Interviewer: What surface does this binder cover on its target, a NIF system FeS cluster assembly NifU N-terminal domain-containing protein?

The target sequence is: MTEKSGQSDPLYRELILDHYKNPRNFGTLKDAASEAEDSNPLCGDEIKIGIKVKDSKIADVKYVCSGCAISTAGASLLSEYAKGKRLDDVRRLDRKFILKMLGINPGPARIKCALLPLKALKLAIYSYLGLKFKGTLGNP

The starting nanobody is: QLQLVESGGGLVQAGGSLRLSCTASGSTQIMGWFRQGPGKEREFVAVIDLLLDRTYYVDSVKGRFTISRDNAKNTLYLQMNSLKSEDTAVYYCAATPQSDVSKQYWGKGTRVTVSS

In silico complex, binder last:
């Protein structure tokens, strides 16, 4: 509370709350180039992410999800970050990036909530790349 | 380790404007403003997320306050327009360094008094 305290600060809590209550890019993406879904059975969180790709970049992203504030805010924040980014840059994102983006240091149970949106987004990217490679190679 | 220095507070009549500044001593990932009015708990005002380049405000200041940043000067601003007596508070700059998002630092605050 004092200026010298190292106490946890509500800046990230307010960010998470805003993205939980007002998720950005929420919804179903029509004519998505790829979609993926994933879930965390321990807490019941679910997510489905769709992407559009142009010039090897994410041109648009939308998701529908149900779950805790961390997974929902994570999806919202990640969707804002990923728009306009190269597929290669997004698929290299890791646990450290997600925890930094959310400003949290969760225990083992909560880490899966935080990572769920990234896992789903990566699955959508890999699915897109798989479809592109199949078309290029004429289907093995 | 991260130092935050606020300025720009003062006495202003209702309906007036003030611009607060906060200069950070190092690289930040998220910066924002909180305020504490007389006899009240500290409350969130506005935040800018430098990773996503997005801003968020508490409802009571939307349309009146604008948060912005000058990256070259490492300085956060809060433009406060159409000030009301209930905006009277000590305004605190807060920031999280890029190197450690688990830590948040506070400035010492700058006083804003809105007279009727």
């Amino acid at each position: 509370m004092t200026e010298k305290s190292g106490q946890s600060d509500p800046l990230y809590r307010e960010l998470i709350l805003d993205h939980y209550k007002n998720p950005r890019n929420f919804g179903t993406l029509k004519d998505a180039a790829s979609e993926a879904e994933d879930s965390n059975p321990l807490c019941g969180d679910e997510i489905k992410i769709g992407i559009k790709v142009k010039d090897s970049k994410i041109a648009d992203v939308k998701y529908v999800c149900s779950g805790c504030a961390i997974s929902t805010a994570g999806a919202s924040l990640l969707s804002e970050y990923a728009k306009g980014k190269r597929l290669d840059d997004v698929r290299r994102l890791d646990r450290k990036f997600i925890l930094k983006m959310l400003g949290i240091n969760p225990g083992p149970a909560r880490i899966k909530c935080a990572l769920l949106p990234l896992k789903a987004l990566k699955l959508a990217i890999y699915s897109y790349l798989g479809l592109k490679f199949k078309g290029t190679l004429g289907n093995p | 380790q991260l130092q935050l220095v606020e300025s720009g507070g003062g006495l202003v009549q209702a309906g007036g404007s003030l611009r607060l500044s906060c200069t950070a001593s190092g690289s930040t990932q998220i910066m924002g403003w909180f305020r504490q009015g007389p006899g009240k708990e500290r409350e969130f005002v506005a935040v800018i997320d430098l990773l996503l380049d997005r801003t968020y405000y508490v409802d009571s200041v939307k349309g009146r306050f604008t948060i912005s940043r000058d990256n070259a000067k490492n300085t956060l601003y809060l433009q406060m327009n159409s000030l009301k007596s209930e905006d009277t508070a000590v305004y605190y700059c807060a920031a999280t360094p890029q190197s450690d998002v688990s830590k948040q630092y506070w400035g010492k605050g700058t006083r804003v008094t809105v007279s009727s």

Designer: A mostly helical one. The target's L11 is surrounded by binder residues I30, F34, V47, A94 and Q104. Binder Q29 hydrogen bonds to the target's Y12 and K100 backbone. Binder L51 and L52 cover a hydrophobic patch formed by target L77, Y81, F97 and M101, while binder R54 and Y56 meet a more polar area around target H19, R24 and E80. These structures, and every effect on binding, are computed predictions rather than measurements.

Interviewer: Does V to W at position 101 make the binder stick better?

Designer: No, it makes predicted binding worse. The valine rests against the target's K100 and G103, and with tryptophan the binder cannot be placed reliably. The large double ring may fit poorly there. The starting design remains the running best.

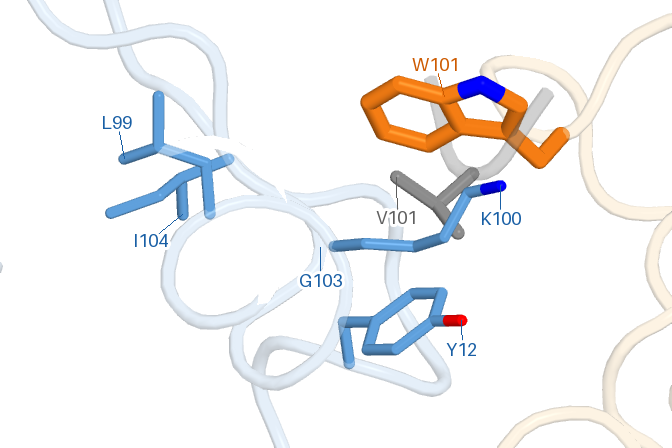
V to W at position 101, with the old side chain gray, the new one orange and target residues, including L99, K100 and G103, blue. In every panel, a dashed line is a polar contact in that particular model; the discussion ignores those that don't recur across predictions.

Interviewer: Is R to M at position 54 a favourable substitution?

Designer: It is predicted to be neutral, so arginine stays. Methionine gives up the salt bridge to the target's E80 but still lies against that residue, and binder L51 and L52 pick up contacts while V101 loses one. The gains and losses may cancel.

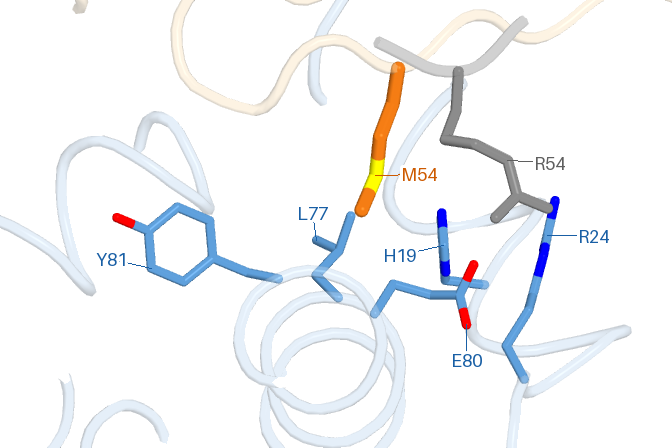
R to M at position 54, with target H19, R24 and E80.

Interviewer: Would Q to Y at position 29, with T to F at position 96, count as affinity maturation?

Designer: No, the pair erodes predicted affinity. Both original residues touch the target's Y12, and the glutamine also hydrogen bonds to the target's K100 backbone. The mutant has no dependable modelled arrangement. Two new rings might crowd Y12, but this pair alone cannot separate their effects.

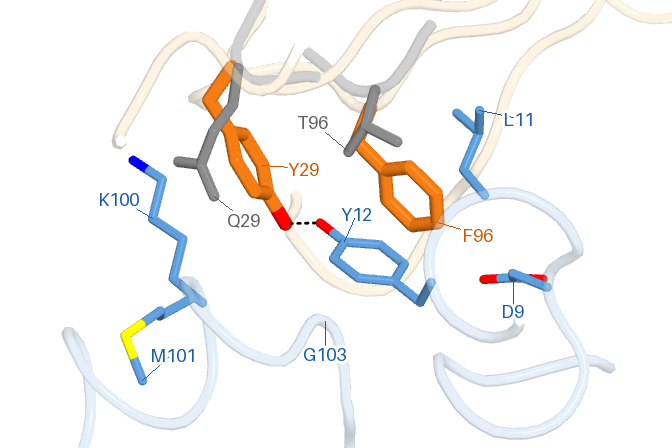
Q to Y at position 29 and T to F at position 96, with target Y12 and K100.

Interviewer: Does Q to Y at position 29 alone outperform the running best?

Designer: No, it is predicted to underperform, again with an uncertain placement. So this substitution is harmful even without the phenylalanine. Glutamine's slender amide links the target's Y12 and K100, a bridge that tyrosine probably cannot reproduce.

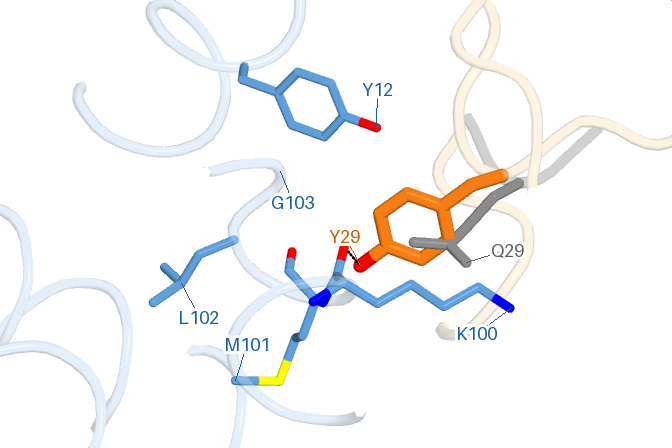
Q to Y at position 29, with target Y12, K100 and M101.

Interviewer: Does Q to Y at position 98 improve the binder's hold?

Designer: No, predicted binding gets worse. The glutamine only grazes the target's K100, and the mutant gives no trustworthy structure, so the contacts do not explain the loss.

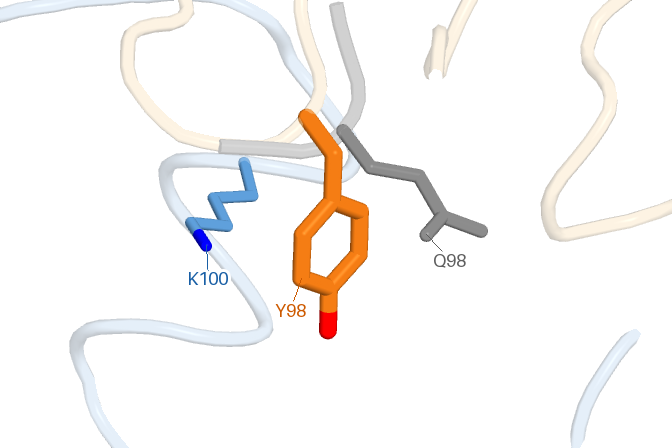
Q to Y at position 98, with target K100.

Interviewer: Are L to I at position 52 and T to V at position 96 favourable together?

Designer: Yes, the prediction is strongly favourable, and this mutant becomes the running best. Isoleucine keeps leucine's contact with the target's Y81 but drops L77. Valine keeps threonine's contact with the target's Y12 and adds D9. Replacing a hydroxyl with a methyl preserves the branched shape and may suit the neighbouring aromatic ring, though neither substitution can take the credit alone.

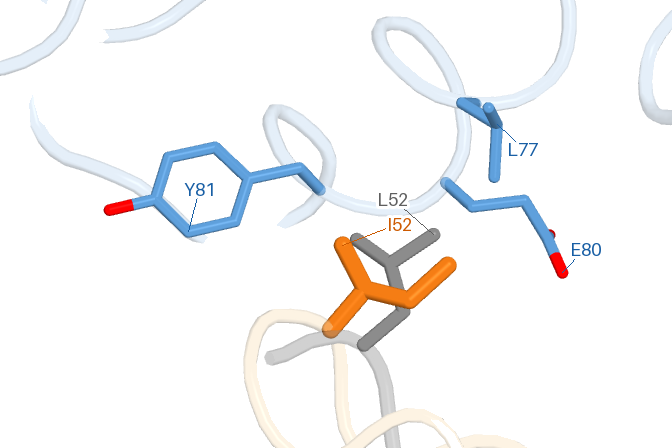
L to I at position 52, with target L77, E80 and Y81.

Interviewer: Would K to Y at position 103 and Q to H at position 104 mature affinity?

Designer: No, they sharply erode predicted affinity. Lysine hardly reaches the target's D9, while tyrosine meets the target's K4. Histidine stays against target D9, P10 and L11 and bonds to D9, but lacks glutamine's hydrogen bond to the L11 backbone. New contacts near the target's N terminus may be poor compensation for that bond.

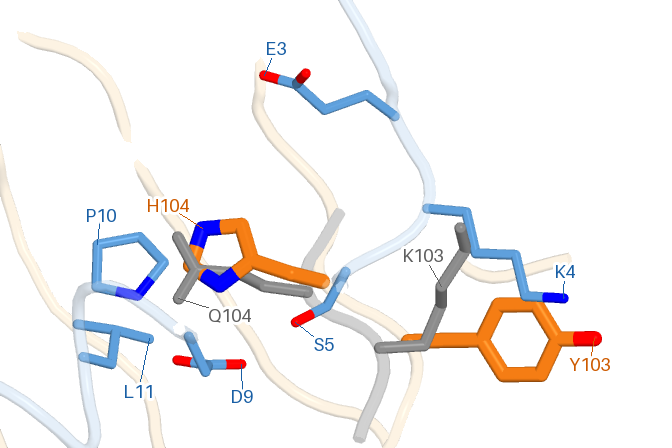
K to Y at position 103 and Q to H at position 104, with target K4, D9 and L11.

Interviewer: Does the mutant with Q to I at position 29 and I to F at position 52 beat the running best?

Designer: No, it is expected to underperform badly, and its position on the target is unresolved. Isoleucine's side chain cannot make glutamine's hydrogen bonds to target Y12 and K100, and phenylalanine may be too bulky beside target Y81. Either could be responsible.

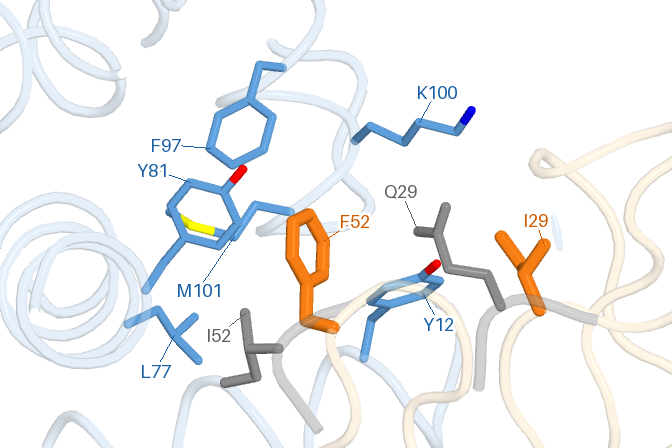
Q to I at position 29 and I to F at position 52, with target Y12, Y81 and K100.

Interviewer: Do V to A at position 101 and Q to M at position 104 make it stick better?

Designer: No, predicted binding is far worse, with no reliable complex. Alanine offers less surface to the target's K100 and G103. Methionine is about as long as glutamine but has no amide, so it probably forfeits the hydrogen bond to the target's L11 backbone.

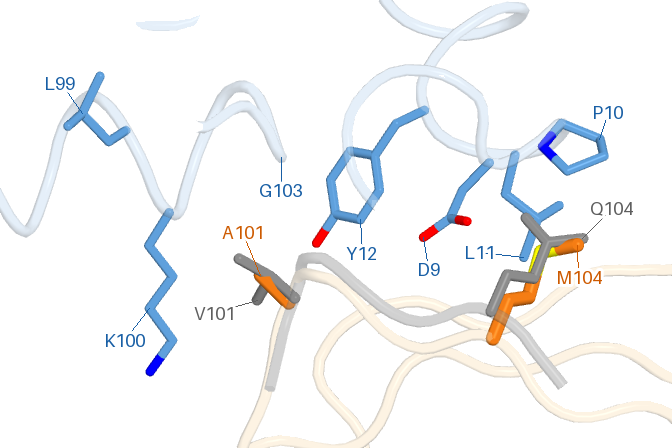
V to A at position 101 and Q to M at position 104, with target L11, K100 and G103.

Interviewer: Is Q to Y at position 104 favourable by itself?

Designer: No, it is computed to be very unfavourable, which shows that this position matters in its own right. Glutamine fits along target D9, P10 and L11, bonding through both backbone and side chain. The mutant cannot be placed with confidence, plausibly because a rigid ring cannot follow that contour.

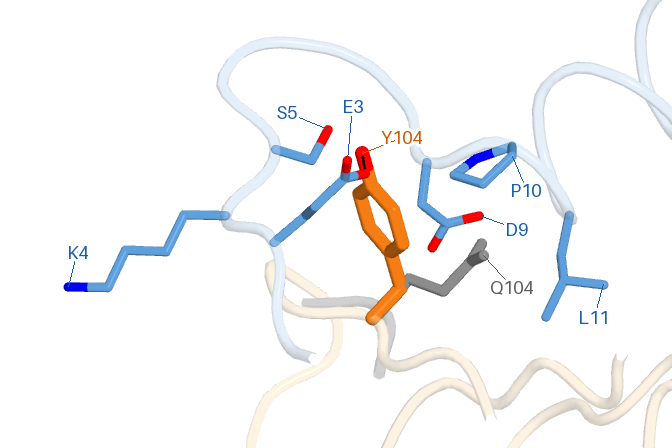
Q to Y at position 104, with target D9, P10 and L11.

Interviewer: Would L to W at position 51 with R to M at position 54 be affinity-maturing?

Designer: No, modelled affinity falls steeply, and the binder sits differently. Position 51 leaves the target's F97 and M101 for R92, while position 54 leaves the target's E80 for L115 and K119. Since the methionine is neutral in the starting design, the likelier cause is tryptophan overfilling the hydrophobic patch.

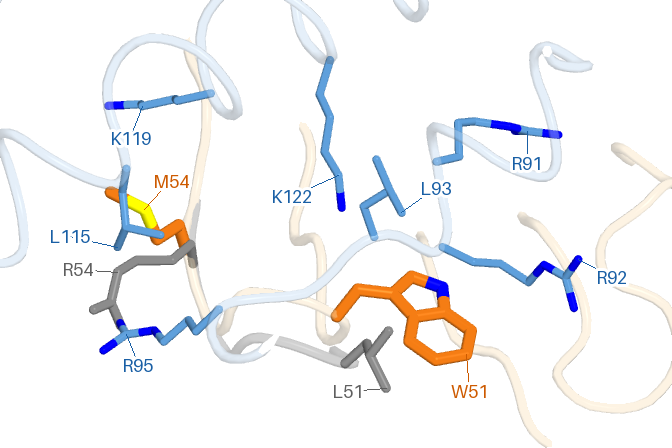
L to W at position 51 and R to M at position 54, with the old binder laid onto the new pose beside target R92, L115 and K119.

Interviewer: Does combining L to I at position 51 with V to I at position 96 outperform the running best?

Designer: No, it falls far behind in the prediction, without a settled placement. Leucine lies against target F97 and M101, and valine against target D9 and Y12. Moving a branch or adding a carbon looks conservative, so at least one site may be a close fit.

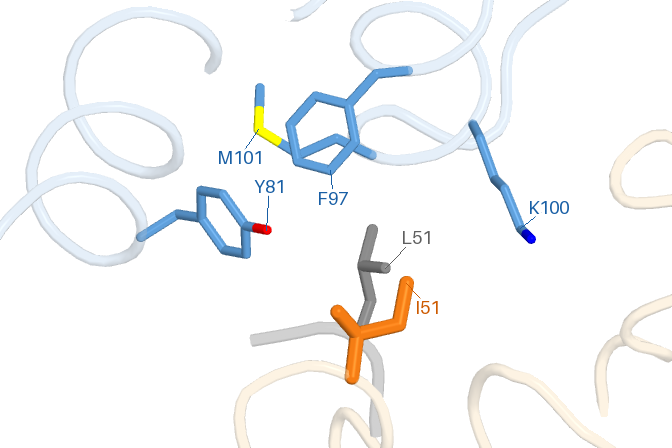
L to I at position 51, with the mutant laid onto the earlier design's pose beside target F97 and M101.

Interviewer: Does S to Q at position 102 tighten binding?

Designer: No, predicted binding stays roughly where it is, and serine is kept. Serine just brushes the target's D9, whereas glutamine reaches target I104 and N105 and hydrogen bonds to the G103 backbone. The cost of ordering a flexible polar side chain may offset those contacts.

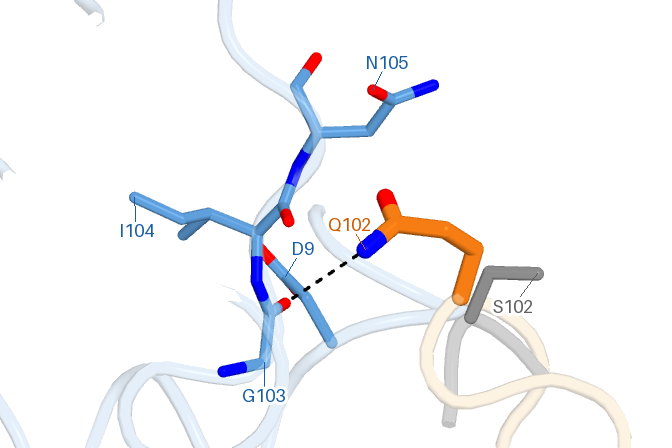
S to Q at position 102, with target G103, I104 and N105.

Interviewer: Are V to N at position 101 and Q to N at position 104 favourable?

Designer: No, they are predicted to be unfavourable. Binder N101 scarcely meets the target's K100 and loses G103. Binder N104 keeps a bond to the target's L11 backbone but loses D9, and binder V47 slips off L11. Keeping that hydrogen bond seems insufficient when the surrounding packing loosens.

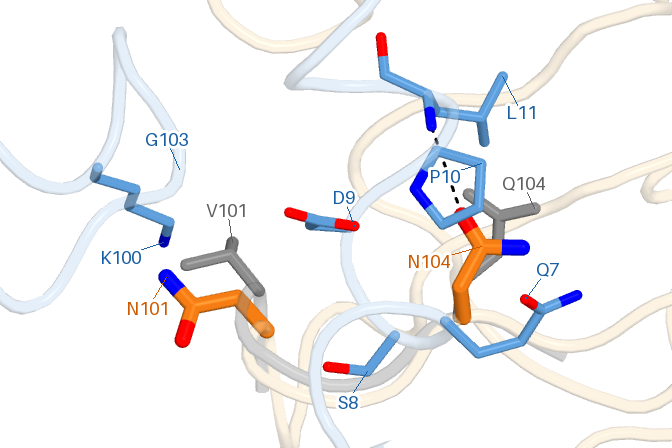
V to N at position 101 and Q to N at position 104, with target D9, L11 and K100.

Interviewer: Would G to A at position 32 and Y to E at position 56 mature affinity?

Designer: No, expected affinity drops a long way, and no credible complex emerges. Glycine sits at the fringe of the target's L11, where a methyl might intrude. Tyrosine covers target L15, H19 and R24 and bonds to H19. Glutamate removes that ring and could bring a negative charge near target D18. The two effects cannot be separated.

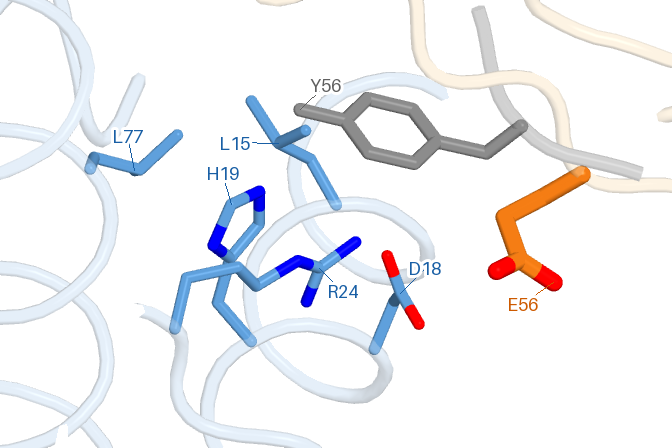
Y to E at position 56, with target L15, D18, H19 and R24.

Interviewer: Does V to Y at position 101 outperform the running best?

Designer: Yes, it is predicted to do so, and it is carried forward. Tyrosine keeps valine's contacts with target K100 and G103 and extends to L99. Size alone is unlikely to explain this, because tryptophan fares worse in the starting design. A single ring may add surface while still fitting.

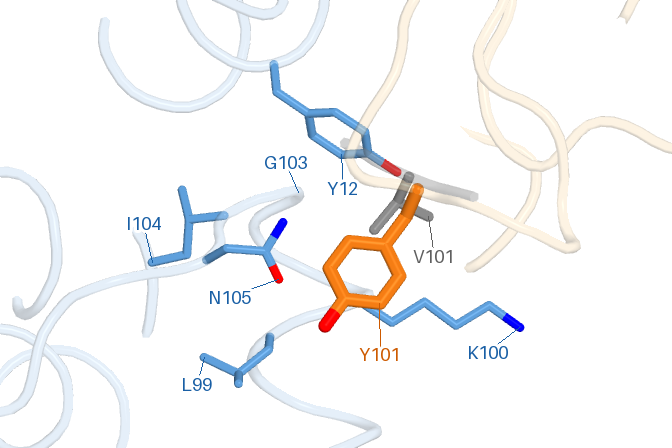
V to Y at position 101, with target L99, K100 and G103.

Interviewer: Do D to Y at position 49 and R to S at position 54 make the binder stick better?

Designer: Yes, they greatly improve predicted binding, and both are kept. Aspartate makes only glancing contact with target L15 and L77. Tyrosine presses against both, touches target Y12 and hydrogen bonds to the target's M101 backbone. Serine trades the salt bridge with target E80 for a hydrogen bond to H19. Binder I30, L51 and I52 also gain hydrophobic contacts, although W106 leaves target P10. Replacing a charge with a ring in a greasy hollow plausibly helps, but neither substitution appears alone.

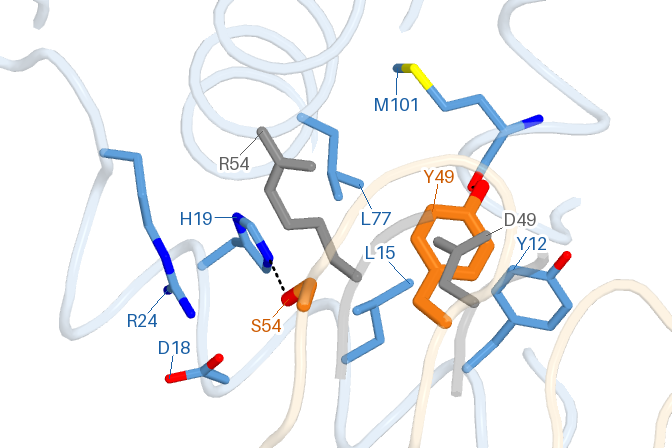
D to Y at position 49 and R to S at position 54, with target Y12, L15, H19, L77 and M101.

Interviewer: Which design is best overall?

Designer: That one, which is predicted to bind far better than the start and has a confidently modelled interface. It carries Y49, I52, S54, V96 and Y101.

Its sequence is: QLQLVESGGGLVQAGGSLRLSCTASGSTQIMGWFRQGPGKEREFVAVIYLLIDSTYYVDSVKGRFTISRDNAKNTLYLQMNSLKSEDTAVYYCAAVPQSDYSKQYWGKGTRVTVSS

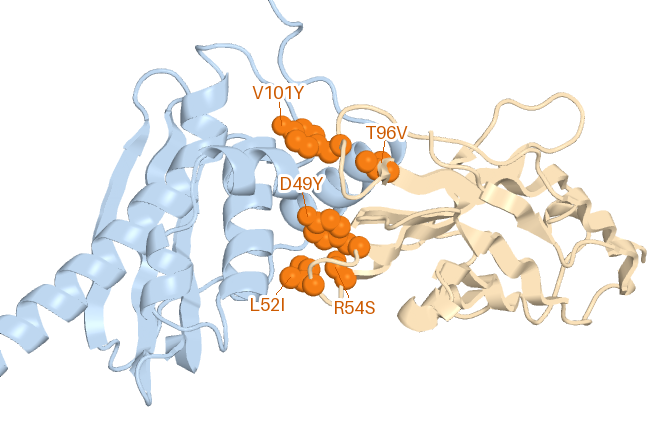
The whole final complex, with the target pale blue, the binder pale orange and side chains that differ from the start as orange spheres.

Interviewer: What does this target want from a binder?

Designer: The predictions favour close hydrophobic packing, pinned by hydrogen bonds to the target's backbone. Binder I30, F34, V47 and A94 enclose the target's L11. Glutamine is preferred at position 29, where it bridges target Y12 and K100, and at position 104, where it bonds to the L11 backbone.

They favour tyrosine at position 101, along target L99 to I104, and tyrosine at position 49, against target Y12, L15 and L77, paired with a small polar serine at 54. The salt bridge to target E80 appears dispensable. Positions 51, 52 and 96 do best with modest aliphatic side chains: leucine, isoleucine and valine respectively.

The predictions argue against replacing either glutamine, and against tryptophan at 101 or tyrosine at 98. With less certainty, because those substitutions come in pairs, they also discourage large rings at 51, 52 or 96 and glutamate at 56. Added contacts seem to pay only when the existing fit survives.